Fitting a nanobody to a charged, helical patch on a DUF4325 protein

How do you hold on to a surface that is mostly content in water? The site on this target, a DUF4325 domain-containing protein from Gammaproteobacteria, was a largely helical patch where lysines and acidic residues mingled with a few aromatic and aliphatic side chains. A binder has to repay the cost of stripping water from those charges while fitting the nonpolar parts between them.

The target sequence: MIKTITIVNDFSQSPYGRNEDDVTPEEYKNTGKAFRETLLAPALRDKSNDKVIVVLTGYNRYGRSFLDEAFGGLIRKDGFTYQELLKRLEYKHDTVKSIVNLISERLVKAAKDLGQLPDEDI

The starting nanobody: QVQLQESGGGSVQAGGSLRLSCVASGSISNILFMDWYRQAPGKQRELVAGITTNDHTYYGDFVKGRFTISRDNAKNTVYLQMDSLKPEDTAVYYCAAIQGELNRGRTQYWGHGTQVTVSS

Residues are numbered sequentially along each chain, not by an antibody scheme. Every structure and every effect on binding described here came from computation, with nothing measured at the bench. Each mutant carried one swap in the binder and was compared with the parent sequence, meaning the best design up to that point.

Scoring of H56Y against the target placed it below the parent sequence in predicted binding. The binder's H56, in CDR2, had rested on the target's Y28, and tyrosine reached further to add E20 and K33. Meanwhile, the binder's Y37 lost its hydrogen bond to the target's E26, and its D35 stopped packing on K29. The larger ring may have nudged the whole binder out of position.

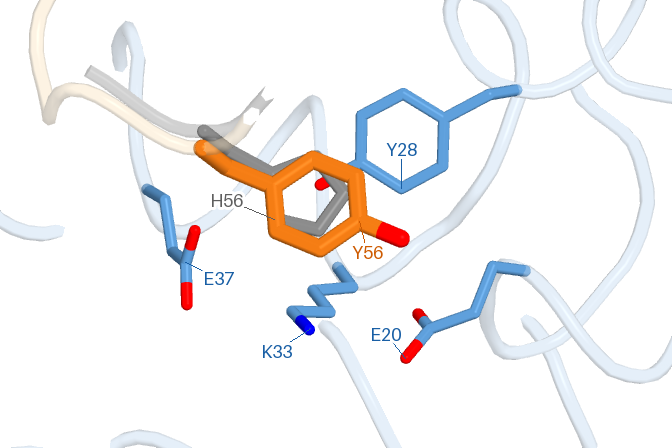
H56Y beside the target's E20, Y28, K33 and E37, with the old side chain in gray, the new one in orange and target residues in blue. Here and below, any dashes link polar atoms that lie close in one sampled model; some don't hold up in repeat predictions, and the text doesn't count them.

The modelled interaction of the F33I mutant lost a great deal of strength. In CDR1, F33 had lain against the target's K29 and A34, whereas isoleucine yielded no reliable bound structure. A flat ring probably covered the lysine's hydrocarbon stem and the small alanine in a way that a branched chain could not.

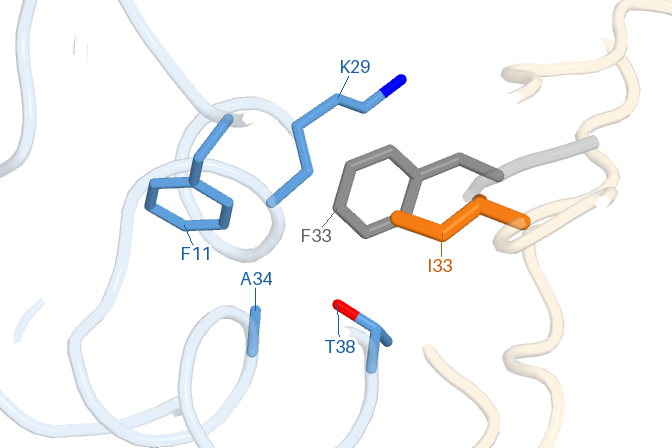
F33I with the target's F11, K29, A34 and T38.

Swapped into the parent sequence, G105L severely impaired predicted binding. This CDR3 glycine only grazed the target's N9, and with leucine the complex could not be modelled with confidence. Perhaps there was no room for a side chain, or the loop needed a backbone shape that glycine adopts easily.

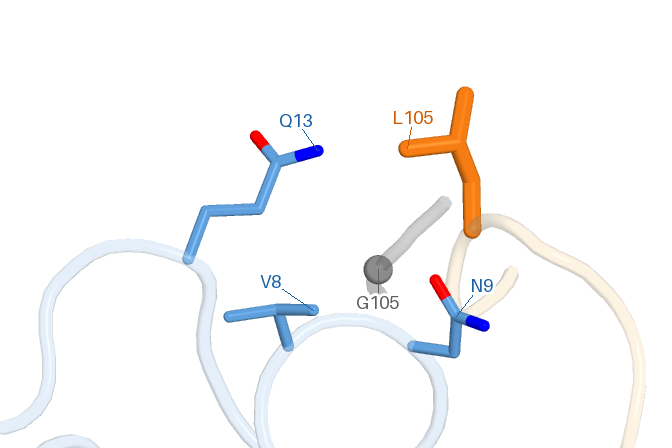
G105L near the target's V8, N9 and Q13.

R106H came out weaker than the parent sequence in the prediction. The CDR3 arginine had packed on the target's F11 and S12 and hydrogen-bonded to the backbone of F11. Histidine kept both F11 contacts, traded S12 for D10 and made a backbone-to-backbone bond with N9, while the binder's Y37 let go of E26. A short, mostly neutral ring seemed an incomplete substitute for a long, positive side chain.

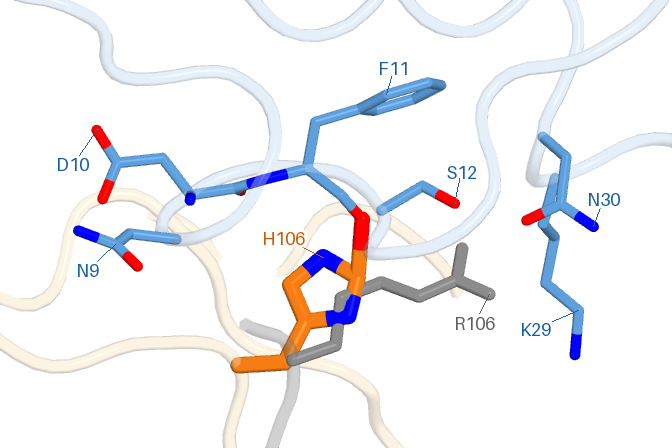
R106H among the target's N9, D10, F11, S12, K29 and N30.

As I read the prediction, T53I was a loss for binding. The CDR2 threonine hardly reached the target's T38, and isoleucine packed against it. However, the binder's D35 lost its packing on K29, and its Y37 lost the bond to E26. Extra bulk here may have gained a local contact at the expense of the wider fit.

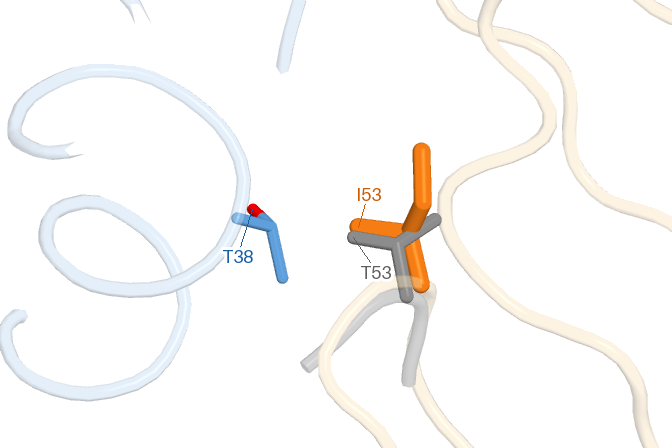
T53I next to the target's T38.

With Y58Q introduced, the computed affinity fell sharply. The CDR2 tyrosine had spanned the target's Y28 and K29. Glutamine touched P25 and Y28 but left K29, and the binder's D35 also stopped packing on that lysine. A flexible polar amide was probably a poor replacement for a broad aromatic face.

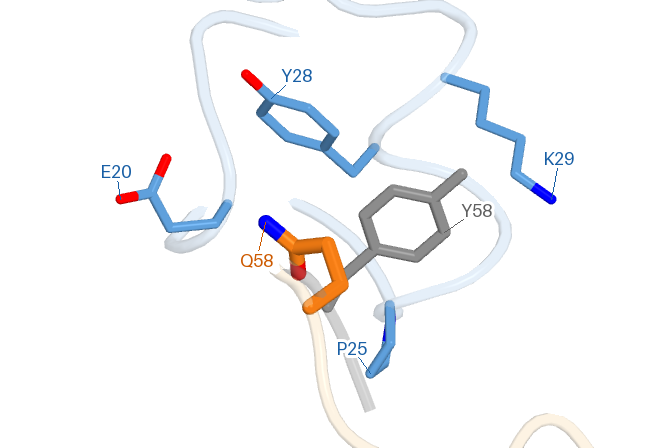
Y58Q with the target's E20, P25, Y28 and K29.

When D35N was scored, its predicted binding landed far below that of the parent sequence. D35, in CDR1, had packed on the target's K29 and formed a salt bridge with it, and the mutant produced no trustworthy complex. Asparagine is nearly the same size as aspartate, which pointed to the missing negative charge as the cause.

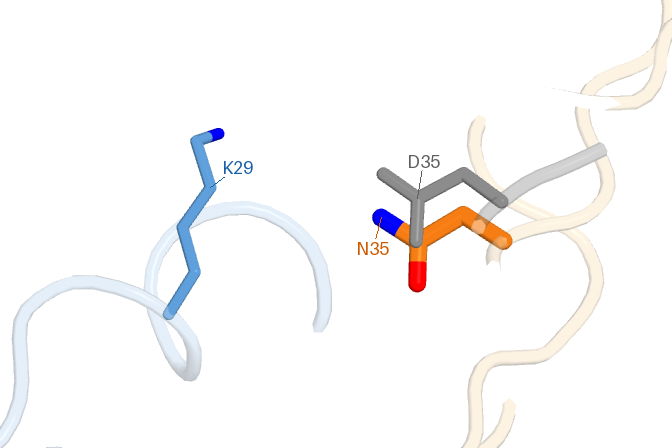
D35N and the target's K29.

The D35I mutant made a much weaker predicted interaction than the parent sequence. It too gave no dependable binding arrangement. Isoleucine might in principle pack along the stem of the target's K29, but it offers nothing to the charged tip. Both swaps suggested that this lysine, hemmed in by the binder, needed a countercharge.

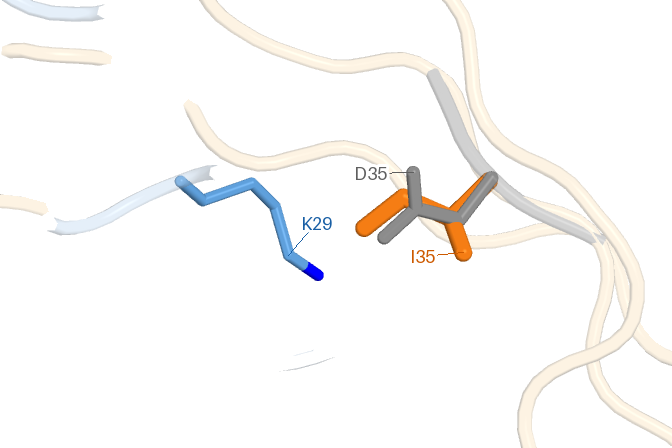
D35I, laid onto the earlier design's pose, beside the target's K29.

Placed in the parent sequence, R106V badly damaged modelled binding. Valine packed on the target's D10 and F11 and made the main-chain bond with N9, but the hydrogen bond to the F11 backbone was gone, as was the S12 contact. Histidine had kept that bond and suffered less, so a side chain able to donate it appeared to matter.

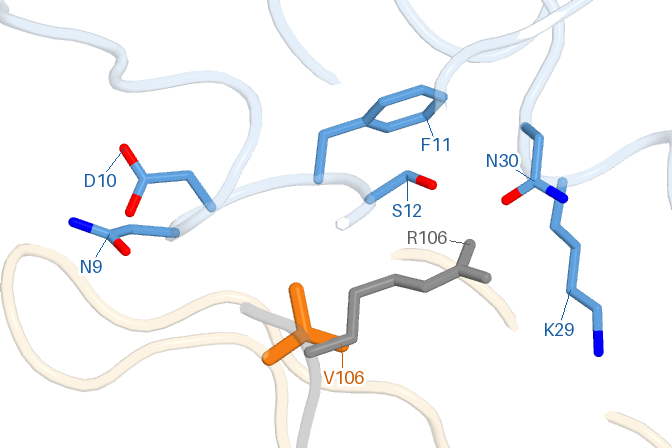
R106V among the target's N9, D10, F11, S12, K29 and N30.

Set against the parent sequence, T53S was predicted to be stronger, and it became the new parent. Serine, like threonine, only brushed the target's T38, so the contacts did not explain the gain. Taken with the isoleucine result, it hinted that less bulk suited this spot.

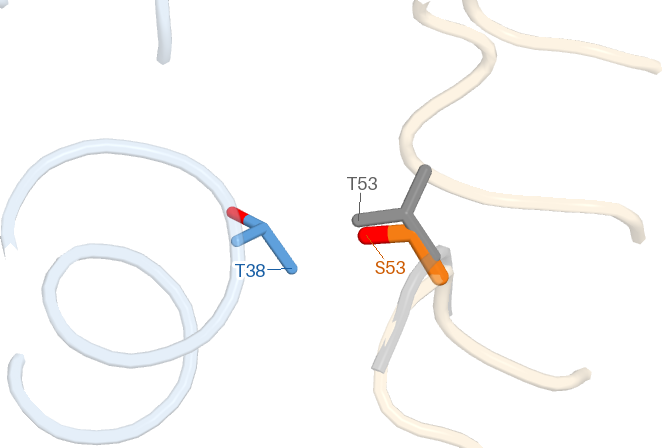
T53S next to the target's T38.

To my eye, F33H was a heavy loss for predicted binding. Where phenylalanine had covered the target's K29 and A34, histidine left the binder without a convincing placement. Being flat and aromatic was evidently not enough, perhaps because this ring is smaller and more polar.

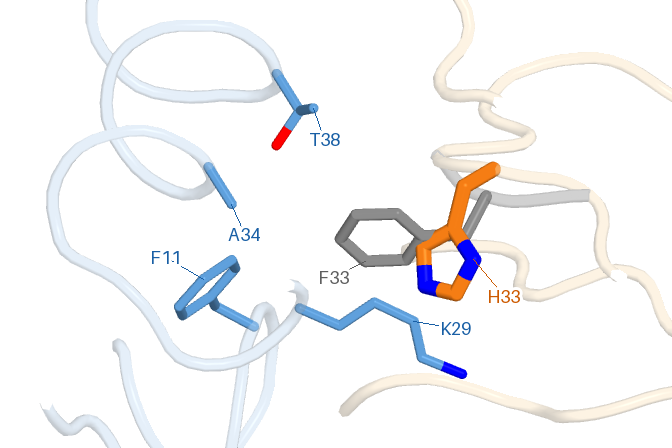
F33H, laid onto the earlier design's pose, with the target's F11, K29, A34 and T38.

With G100V in place, the predicted affinity rose, and the swap was carried forward alongside T53S. The CDR3 glycine had scarcely met the target's D10, whereas valine packed on it. The binder's R106 also gained contact with D10, and its L32 and F33 with T38, although D35 lost its packing on K29. Valine may have filled a gap and steadied the loop. The D35 packing had also vanished in several weaker mutants, so its loss alone was a poor guide to outcome.

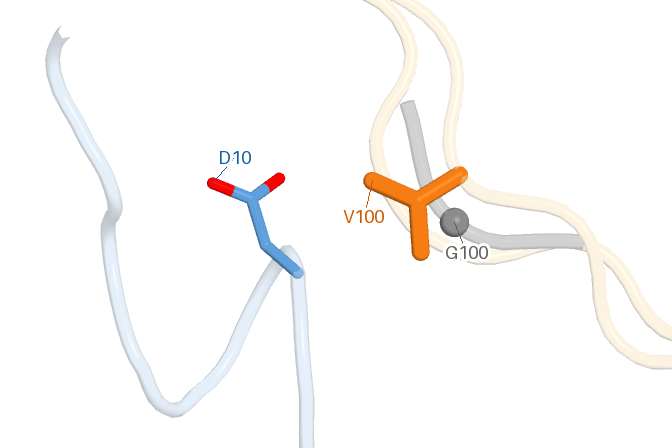
G100V against the target's D10.

The calculation put F33L far below the parent sequence for binding. F33 by then touched the target's K29, A34 and T38, and leucine gave no credible complex. With isoleucine, histidine and leucine all falling short, the position seemed to need a side chain that was large, flat and nonpolar at once.

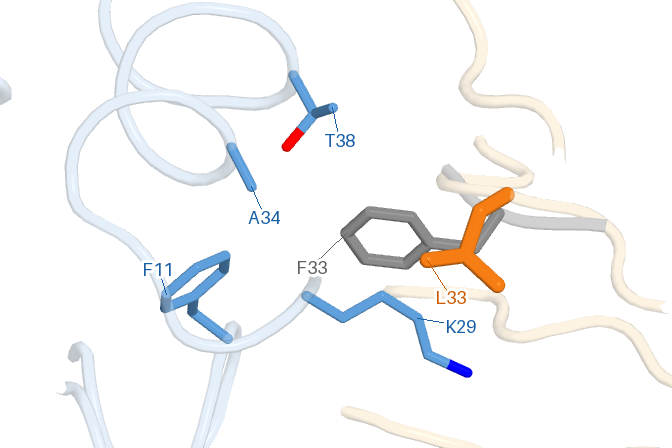
F33L, laid onto the earlier design's pose, with the target's F11, K29, A34 and T38.

The Y58F mutant roughly kept the modelled binding strength of the parent sequence, which retained its tyrosine. Phenylalanine packed on the same target residues, Y28 and K29. Read alongside Y58Q, this suggested that the ring did the work and the hydroxyl was dispensable.

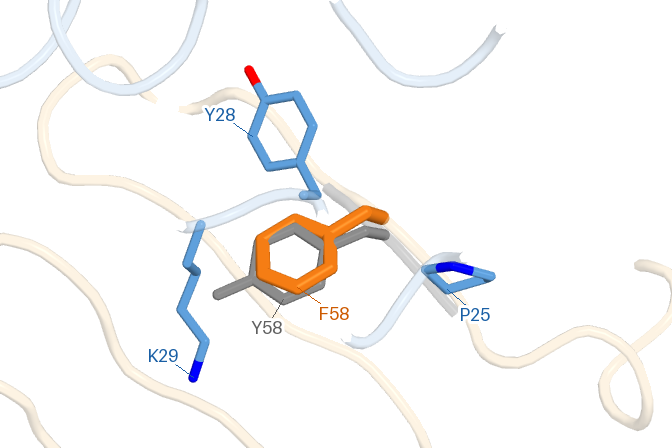
Y58F with the target's P25, Y28 and K29.

Introduced into the parent sequence, R106G greatly weakened predicted binding. In this parent, arginine packed on the target's D10 and F11, bonded to the F11 backbone and shared a main-chain bond with N9. Glycine kept only a glancing touch on N9. The binder's L102 found a new contact with the target's K3, apparently too little to replace that anchor.

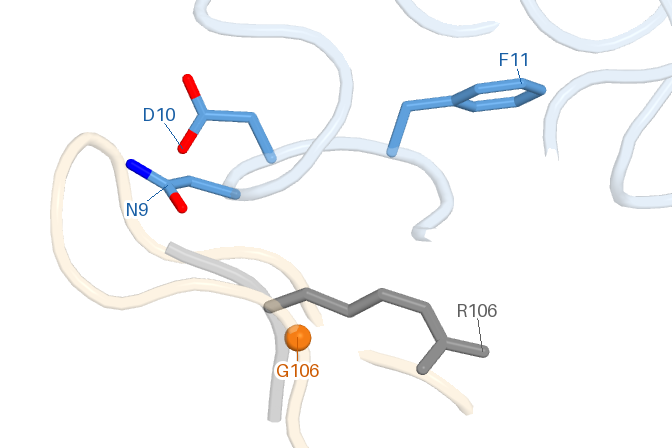
R106G near the target's N9, D10 and F11.

N54A versus the parent sequence was computed to be stronger, and it joined T53S and G100V in the next parent. The CDR2 asparagine had both packed on the target's E37 and hydrogen-bonded to it, while alanine kept only the packing. A hydrogen bond that competes with water can be worth little, and the smaller residue may have let the loop sit more comfortably, though the contacts alone did not show why.

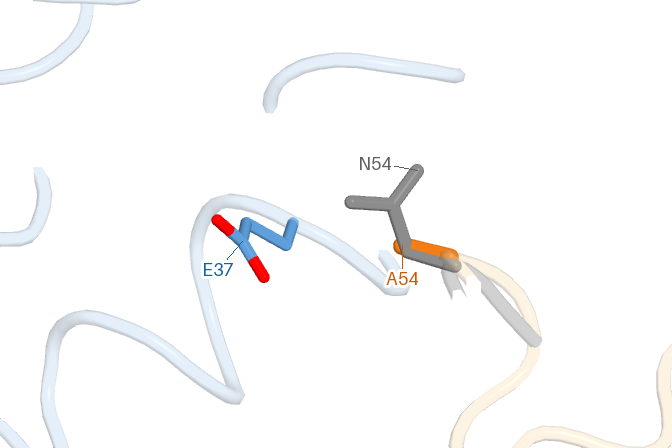
N54A beside the target's E37.

I would call R106K a non-event for predicted binding, and arginine stayed. Lysine preserved the main-chain bond with the target's N9, the bond to the F11 backbone and the packing on F11, giving up only D10. Of the replacements tried here, it alone matched arginine, consistent with a need for a long, positively charged hydrogen-bond donor.

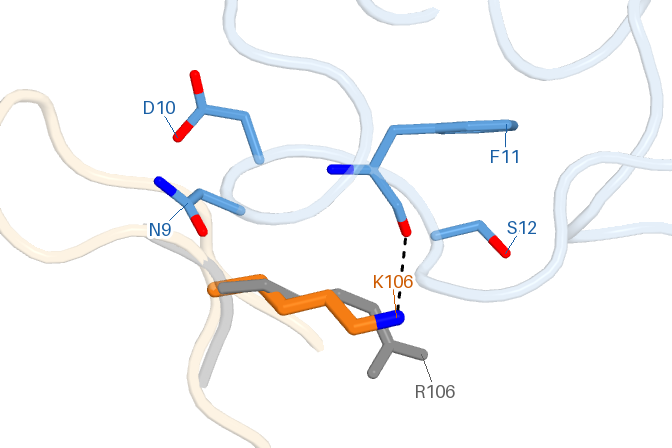
R106K with the target's N9, D10, F11 and S12.

Once T52N was introduced, the expected affinity dropped, and the swap was discarded. The CDR2 threonine had packed on the target's T38. Asparagine kept that contact and added hydrogen bonds to Y28 and E37, so the contacts offered no obvious reason for the decline. The new bonds may not have repaid the cost of pulling these polar groups out of water.

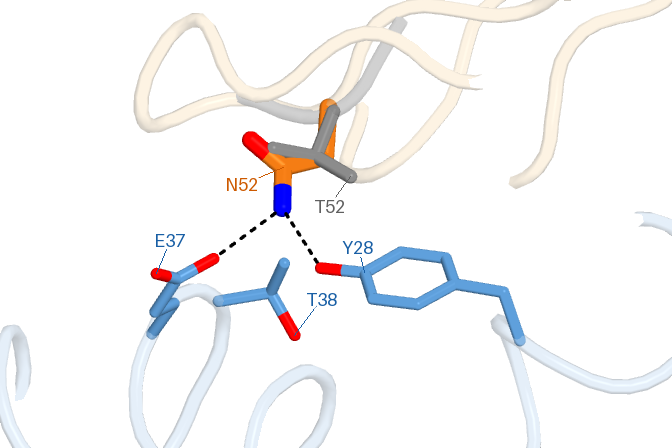
T52N with the target's Y28, E37 and T38.

The best design overall combined T53S, N54A and G100V. It was predicted to bind far better than the starting nanobody, with a confidently modelled interface.

Its sequence: QVQLQESGGGSVQAGGSLRLSCVASGSISNILFMDWYRQAPGKQRELVAGITSADHTYYGDFVKGRFTISRDNAKNTVYLQMDSLKPEDTAVYYCAAIQVELNRGRTQYWGHGTQVTVSS

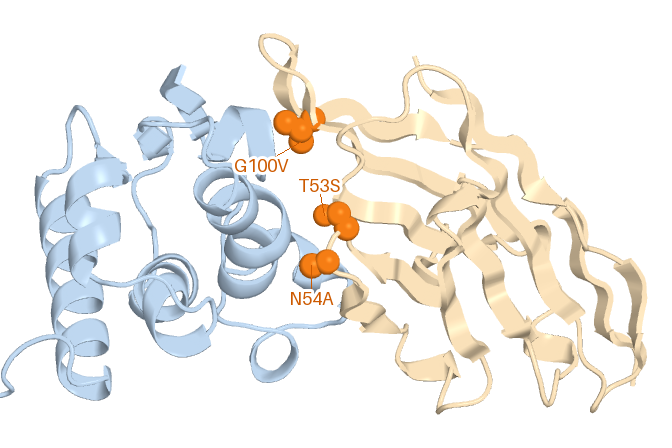
The whole final complex, with the target in pale blue, the binder in pale orange and the side chains that differ from the start as orange spheres.

The predictions favored a binder built around the target's K29, with aspartate at binder position 35 to pair with its charge, phenylalanine at 33 to cover it along with A34 and T38, and tyrosine or phenylalanine at 58 to span it and Y28. The binder's Y37 and I98 also met this lysine, though neither was varied. A second anchor lay at the target's N9 to F11, where the models preferred arginine or lysine at binder position 106, supported by valine at 100 against D10.

Near the target's E37 and T38, the predictions favored small residues, serine at binder position 53 and alanine at 54, with threonine kept at 52. They argued against neutralizing 35, replacing the benzene ring at 33 or 58, putting a short residue at 106, or adding bulk at 53, 56 or 105. Extra contacts and hydrogen bonds were no guarantee of better predicted binding, and the gains came from modest swaps that left both anchors in place.